The target was an IS3 family transposase from bacteria.

Target sequence: MINFTRKKTSRKKHSAAFKAQVAIEAIKEQETLSELSKRFGVHPQMISTWKREFLSRSPEIFSTKAPDEEDEKRE

Starting binder sequence: SDEKLERILDIALPIAFEEAGRLHKLKKKGLVDVKKVKERVERIILRRAVRIARKKGIEVTEEDIEKVRRFIHNIFSVMVDLIDRAQ

The predicted pose of the binder on its target:
Amino acid sequence: MINFTRKKTSRKKHSAAFKAQVAIEAIKEQETLSELSKRFGVHPQMISTWKREFLSRSPEIFSTKAPDEEDEKRE
Amino acid sequence: SDEKLERILDIALPIAFEEAGRLHKLKKKGLVDVKKVKERVERIILRRAVRIARKKGIEVTEEDIEKVRRFIHNIFSVMVDLIDRAQ
């Protein structure tokens, strides 16, 4: 009965694609956070966090460097 | 199938962001109507994602392609809406 230290495998893992999908559905605002939570099996607080991250930044998705420095590259 | 699909989706996502960034730049220059080119760009994203997945040895089925197409359409439609609303 000691499964707390066995967090192997991907059951608890949320891929970048999954997080993006959930964030996108939240951005659409066609479902409440409670409805999205039931559909995706994710706590509403996590959904709110992923929505905010998608809209403002995602280090692995939007940029590998500081965006202003990269965008300031002349020409 | 589900774990395989997730690997393919993880390949498609950065490609979608790449293409959205390109469209954003073109839209700011007045060079493209992002709504008119959206579906063509979605097909490009899909083809690139499937090509990369196959090069990595992933067996991509017709069912996988349909699910990936739906994922791309769902995400990219929101990205295009955000770009279109941006000044």

All structures and outcomes described here were predicted by computation, and none was measured in an experiment.

The first design made the substitutions K25R/N74F in the starting binder, which served as the baseline. K25, on helix 1, had no stable target contact, while N74, on helix 3, hydrogen-bonded to target E25 and K28. The binder bearing this pair was predicted to underperform the baseline. F74 lay against target Q21, I24 and E25, R25 stayed unengaged, and the binder shifted to make new contacts along helix 1. Added contacts were not enough, perhaps because a nonpolar ring suited this largely polar patch poorly.

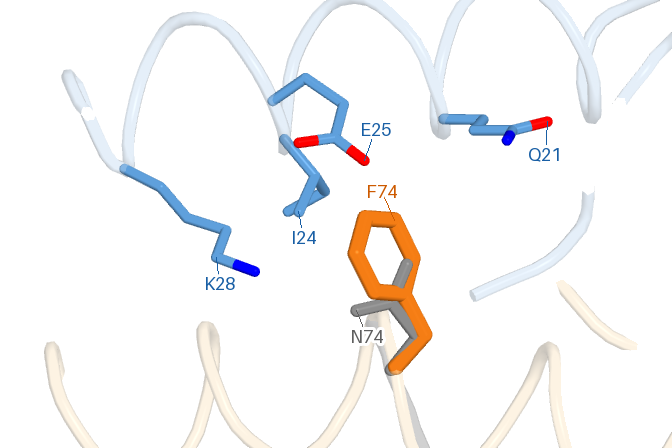
Binder N74F near target Q21, I24, E25 and K28, with the old binder overlaid on the new pose, the old side chain gray, the new one orange and target residues blue. Only one of the repeated predictions is pictured each time, with dashes for its possible hydrogen bonds; the text follows the consensus of the predictions, so the two can differ.

F71I/V78M changed two hydrophobic residues of helix 3: F71 rested on target A17, and V78 on target I24, I27 and K28. For this variant, predicted affinity fell far below the baseline. No reliable binding pose emerged. Either the loss of the flat ring or the longer methionine could have spoiled a close fit.

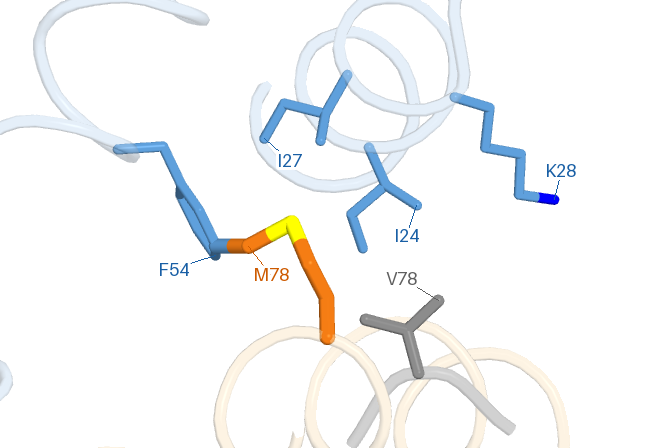
Binder V78M with target I24, I27, K28 and F54.

F17Y/I75V added a hydroxyl to F17, which touched target F54, I61 and F62, and shortened I75, which touched target A20 and I24. With these substitutions, the complex was expected to be about as stable as before, and the baseline was kept. In a shifted pose, Y17 retained target F54 and I61, and V75 retained target I24. Binder N74 lost its hydrogen bonds, which suggested that they were dispensable.

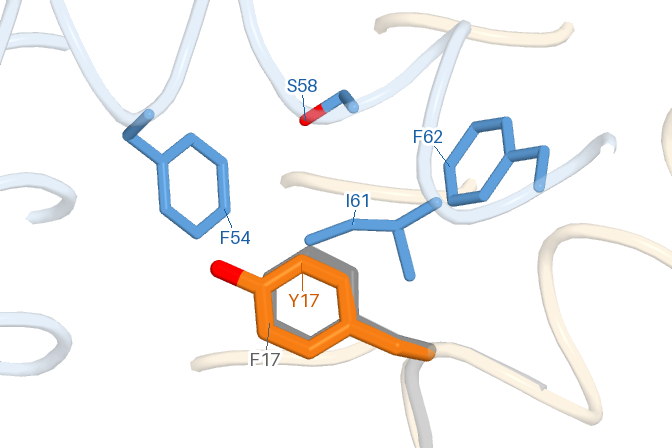
Binder F17Y with target F54, S58, I61 and F62, the old binder overlaid on the new pose.

F17H/F71V replaced the ring that met target F54, I61 and F62 and the ring that met target A17. The computed comparison with the baseline came out far worse. The binder could not be placed with confidence. Histidine is more polar than phenylalanine and valine is much smaller, so both plausibly removed useful hydrophobic surface.

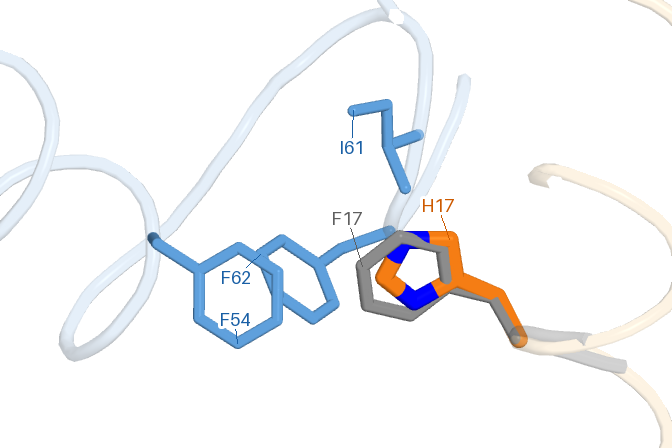
Binder F17H, overlaid on the earlier pose, with target F54, I61 and F62.

D10Y/F71Y altered two partners of target A17: binder D10 hydrogen-bonded to its backbone, and F71 leaned against it. The prediction was a large regression from the baseline. There was no dependable pose to inspect. A short carboxylate is well suited to accepting backbone hydrogen bonds, a role tyrosine probably could not fill, though the added hydroxyl at position 71 may also have mattered.

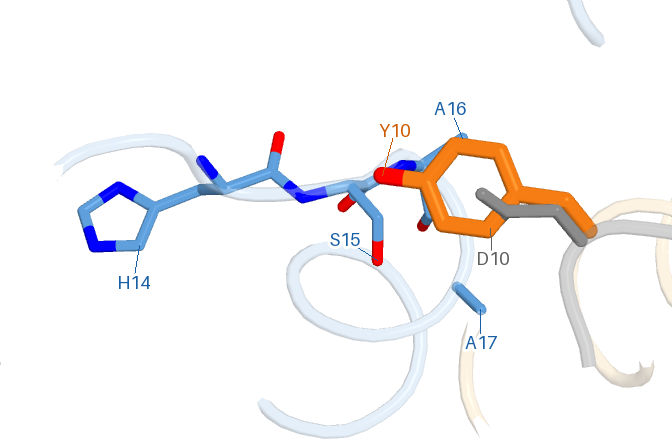
Binder D10Y, overlaid on the earlier pose, with target H14, S15, A16 and A17.

I75V/R85K trimmed the isoleucine facing target A20 and I24 and exchanged an arginine that had no lasting contact. Predicted affinity increased, and this design became the baseline. The binder moved so that V75 met target I24 and F54, while N74 gave up its bond to target E25. The smaller side chain may have let helix 3 settle differently. Since I75V had brought no gain alongside F17Y, however, the accompanying substitution seemed to matter too.

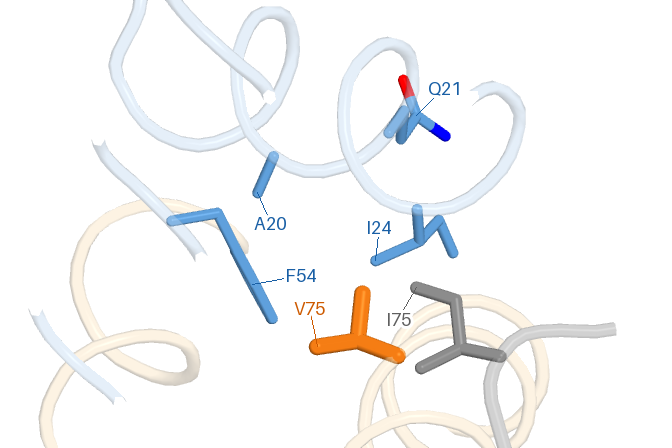
Binder I75V with target A20, Q21, I24 and F54.

L13W/A86L enlarged L13, which sat on target A16 and A20, and A86, a loop residue without a regular target partner. The binder bearing both was predicted to underperform the baseline by a wide margin. Its position on the target became uncertain. Small alanines allow a helix to approach closely, and there was probably too little room for tryptophan over them.

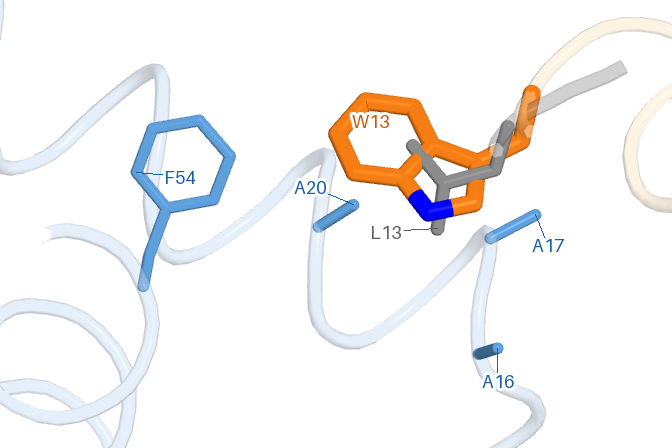
Binder L13W with target A16, A17, A20 and F54.

K25R/N74F was then applied to the baseline carrying I75V/R85K, where K25 was still unengaged and N74 hydrogen-bonded to target K28. For this variant, modelled affinity fell steeply. F74 again met target Q21, I24 and E25, but binder V78 lost its contact with target I27. The ring may have gained its own packing at the expense of its neighbour one helical turn away.

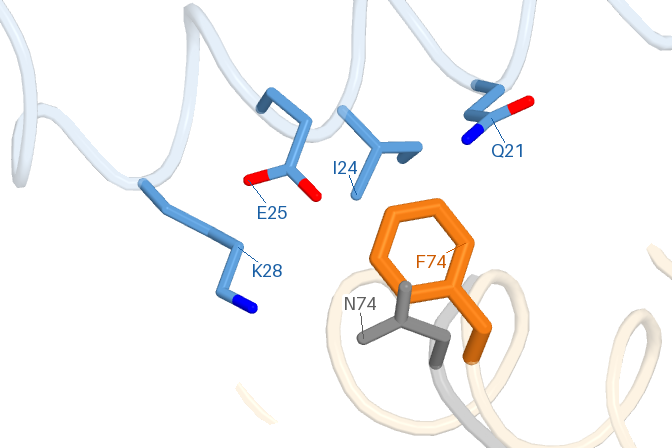
Binder N74F with target Q21, I24, E25 and K28.

E18A/A20L changed helix 1, where E18 lay against target A66 and binder A20 grazed target I61. With this pair, the complex was expected to be less stable than the baseline. The pose moved, and neither new residue held a target contact. Shortening the glutamate may have removed a useful interaction that the larger leucine did nothing to replace.

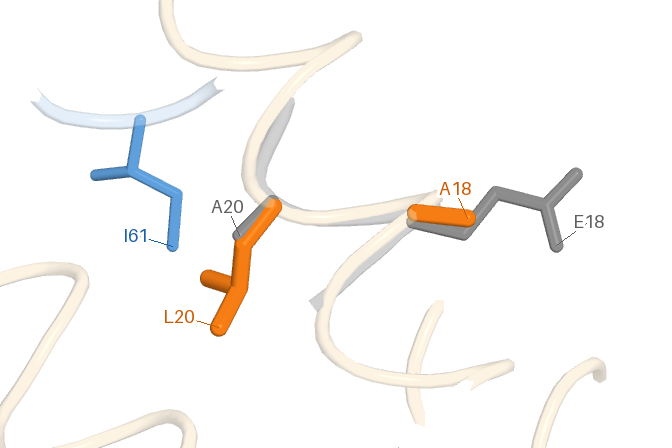
Binder E18A/A20L with target I61, the old binder overlaid on the new pose.

V78P/I83M replaced the valine on target I24, I27 and K28 and the isoleucine on target I61. Against the baseline, the computed result was far worse. No trustworthy pose was found. Proline lacks the backbone hydrogen that a helix needs, making distortion of helix 3 a likely cause, although it was not tested apart from I83M.

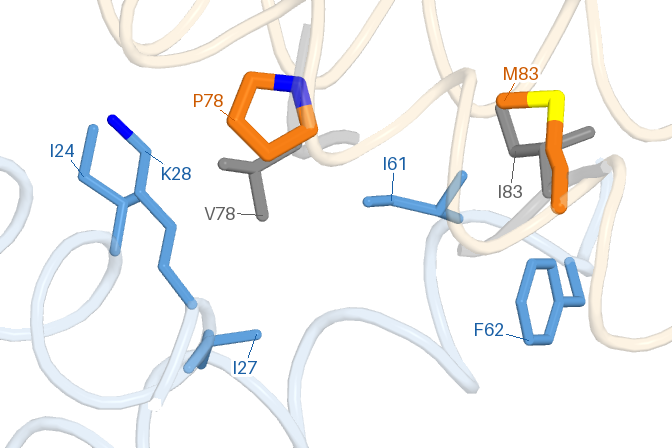
Binder V78P/I83M, overlaid on the earlier pose, with target I24, I27, K28, I61 and F62.

F71L/L82I reshaped the helix 3 residues touching target A17 and L55, respectively. This design marked a large predicted regression from the baseline. Its binding mode was unresolved. Both replacements were still hydrophobic, which suggested that shape mattered at one or both sites.

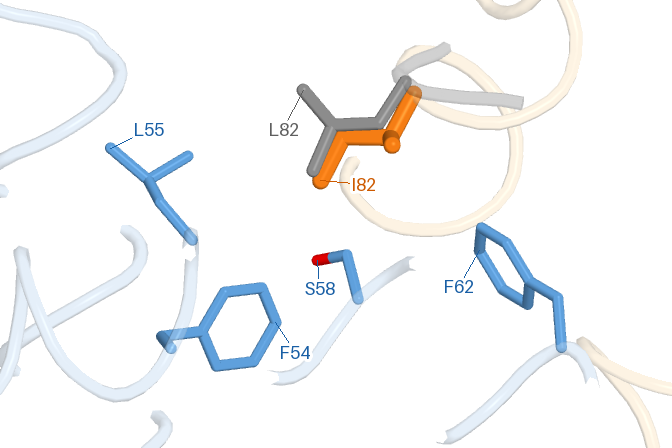
Binder L82I with target F54, L55, S58 and F62.

K28E/F71M reversed the charge of binder K28, which had no consistent contact, and put a flexible chain in place of the ring on target A17. Predicted affinity decreased sharply from the baseline. The binder had no well-defined placement. Every design altering F71 had now ended this way, pointing to a need for phenylalanine, though each had carried a second substitution.

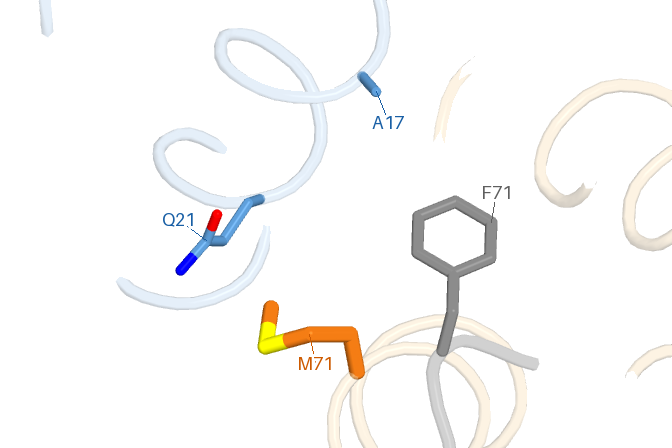
Binder F71M with target A17 and Q21.

E6L/I83D removed a charge beside target S15 and introduced one against target I61. The binder bearing these substitutions was predicted to fall far short of the baseline. No convincing pose remained. Pressing aspartate against a hydrophobic side chain would cost it favourable contact with water, and leucine may also have been a poor partner for the serine.

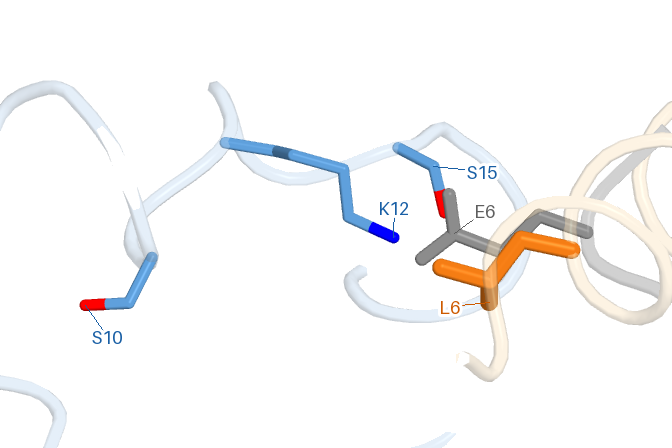
Binder E6L with target S10, K12 and S15.

G21H/V68A gave a side chain to G21, which brushed target I61 and S63 from helix 1, and shortened V68, which had no stable contact from helix 3. For this variant, predicted affinity rose, and both substitutions joined the baseline. The pose shifted, yet H21 only grazed target I61 and A68 stayed unengaged, so the contacts did not explain the gain. One possibility was steadier helices, since both new residues favour that structure more than those they replaced.

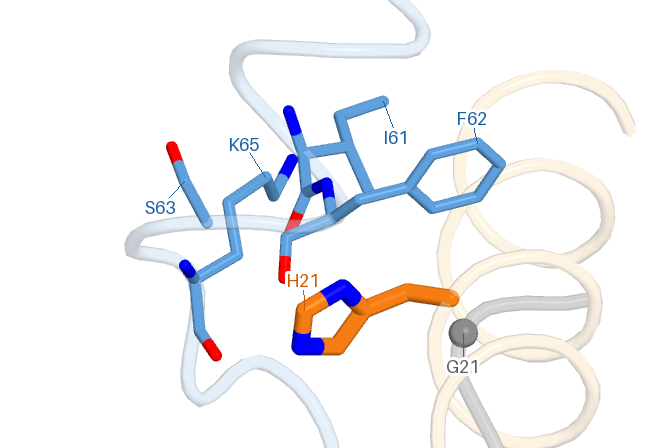
Binder G21H with target I61, F62, S63 and K65.

H21Y/L82D changed two residues in light contact with the target, H21 with its I61 and L82 with its L55. With these changes, the complex was expected to be much less stable than the baseline. D82 formed a salt bridge with target R57 in a shifted pose, but Y21 held no contact and binder V78 lost target K28. The salt bridge apparently could not make up for the disturbed packing.

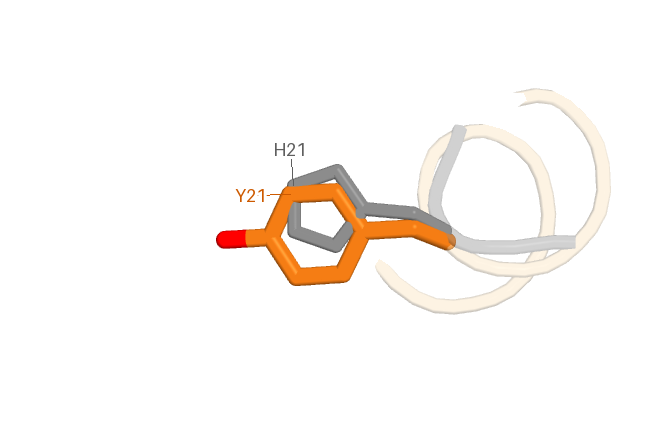
Binder H21Y, the old binder overlaid on the new pose, with no target residue near enough to draw.

L9M/P14E altered helix 1 at L9, which rested on target A17, and at P14, which had no persistent contact. The computed comparison came out better, making this design the baseline. As the pose adjusted, M9 kept target A17 and E14 formed a salt bridge with target R57. Glutamate plausibly helped both by pairing charges and by removing a proline from the helix, although a contribution from M9 could not be excluded.

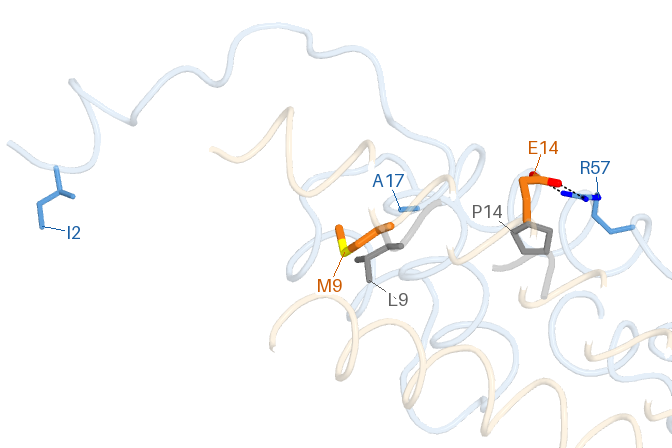
Binder L9M/P14E with target I2, A17 and R57.

D10N/N74G neutralised the aspartate bonded to the backbone of target A16 and A17 and removed a side chain that skimmed target I24. The prediction was a large step back from the baseline. N10 merely brushed target A16, while G74 still skimmed target I24. The binder shifted, gaining contacts with target I61 and S63, but V78 lost target K28 and M79 lost target F54. Losing the backbone hydrogen bonds probably released an anchor, and glycine may have loosened helix 3.

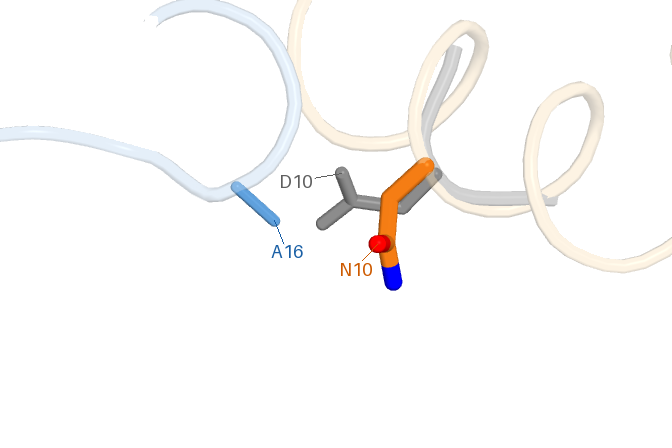
Binder D10N with target A16, the old binder overlaid on the new pose.

K35Y/N74R changed an unengaged lysine on helix 2 and the asparagine lightly touching target I24. Predicted affinity roughly matched the baseline, which was retained. R74 hydrogen-bonded to target Q21, and Y35 found no steady partner. A hydrogen bond that competes with water often adds little, which may have been the case here.

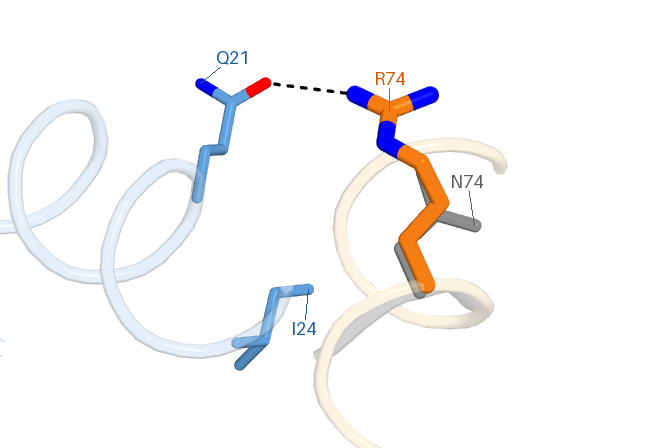
Binder N74R with target Q21 and I24.

D2N/N74R paired the same substitution beside target I24 with a change at D2, which had no regular contact at the start of helix 1. The binder bearing them was predicted to perform like the baseline and was not carried forward. N2 remained unengaged, and R74 only grazed target Q21 and I24. Position 74 thus seemed to tolerate a long polar side chain without profiting from it.

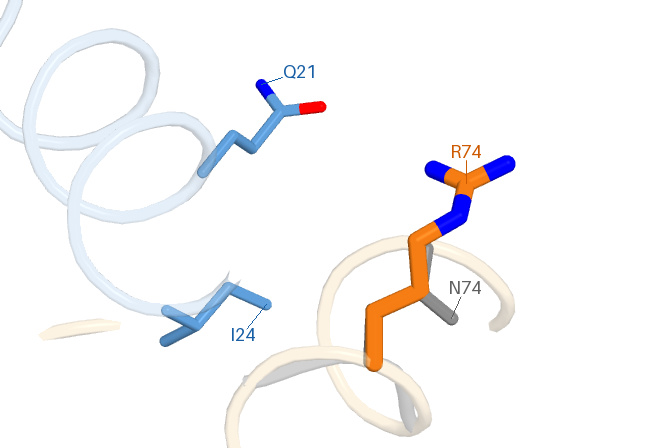
Binder N74R with target Q21 and I24, the old binder overlaid on the new pose.

The best design overall carried L9M/P14E/G21H/V68A/I75V/R85K. It was predicted to bind far better than the starting binder, with a confidently modelled interface.

Final binder sequence: SDEKLERIMDIALEIAFEEAHRLHKLKKKGLVDVKKVKERVERIILRRAVRIARKKGIEVTEEDIEKARRFIHNVFSVMVDLIDKAQ

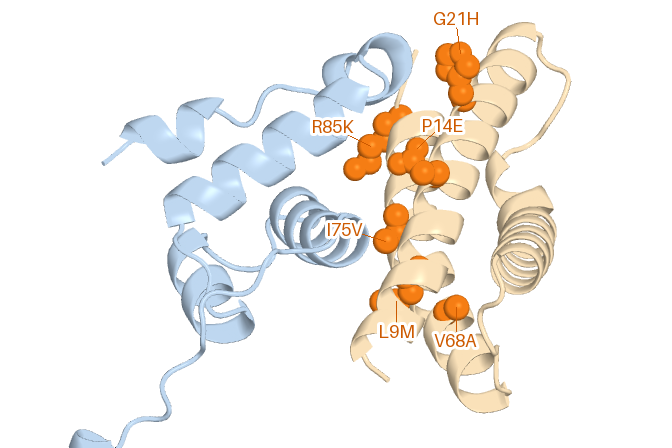
The whole final complex, with the target pale blue, the binder pale orange and side chains that differ from the start as orange spheres.

Taken together, the predictions favoured a closely fitted hydrophobic face built from binder helices 1 and 3. On helix 1, M9 and L13 covered the small target residues A16, A17 and A20, F17 lay against target F54 and R57, and H24 met target I61. On helix 3, F71 rested on target A17 and Q21, compact valines at 75 and 78 shared target I24, and M79, L82 and I83 extended the packing over target F54, I27, F62 and I61. Acidic residues complemented this face: E6 beside target S15, D10 bonded to the backbone of target A16 and A17, and E14 paired with target R57.

Because substitutions came in pairs, the preferences at single positions remained inferences. The predictions favoured keeping aspartate at binder position 10, a medium aliphatic side chain at 13, phenylalanine or possibly tyrosine at 17, phenylalanine at 71, and a polar residue such as asparagine or arginine at 74. They disfavoured extra bulk at 13 or 78, phenylalanine at 74, negative charge at 82 or 83, and proline or glycine within the contacting helices.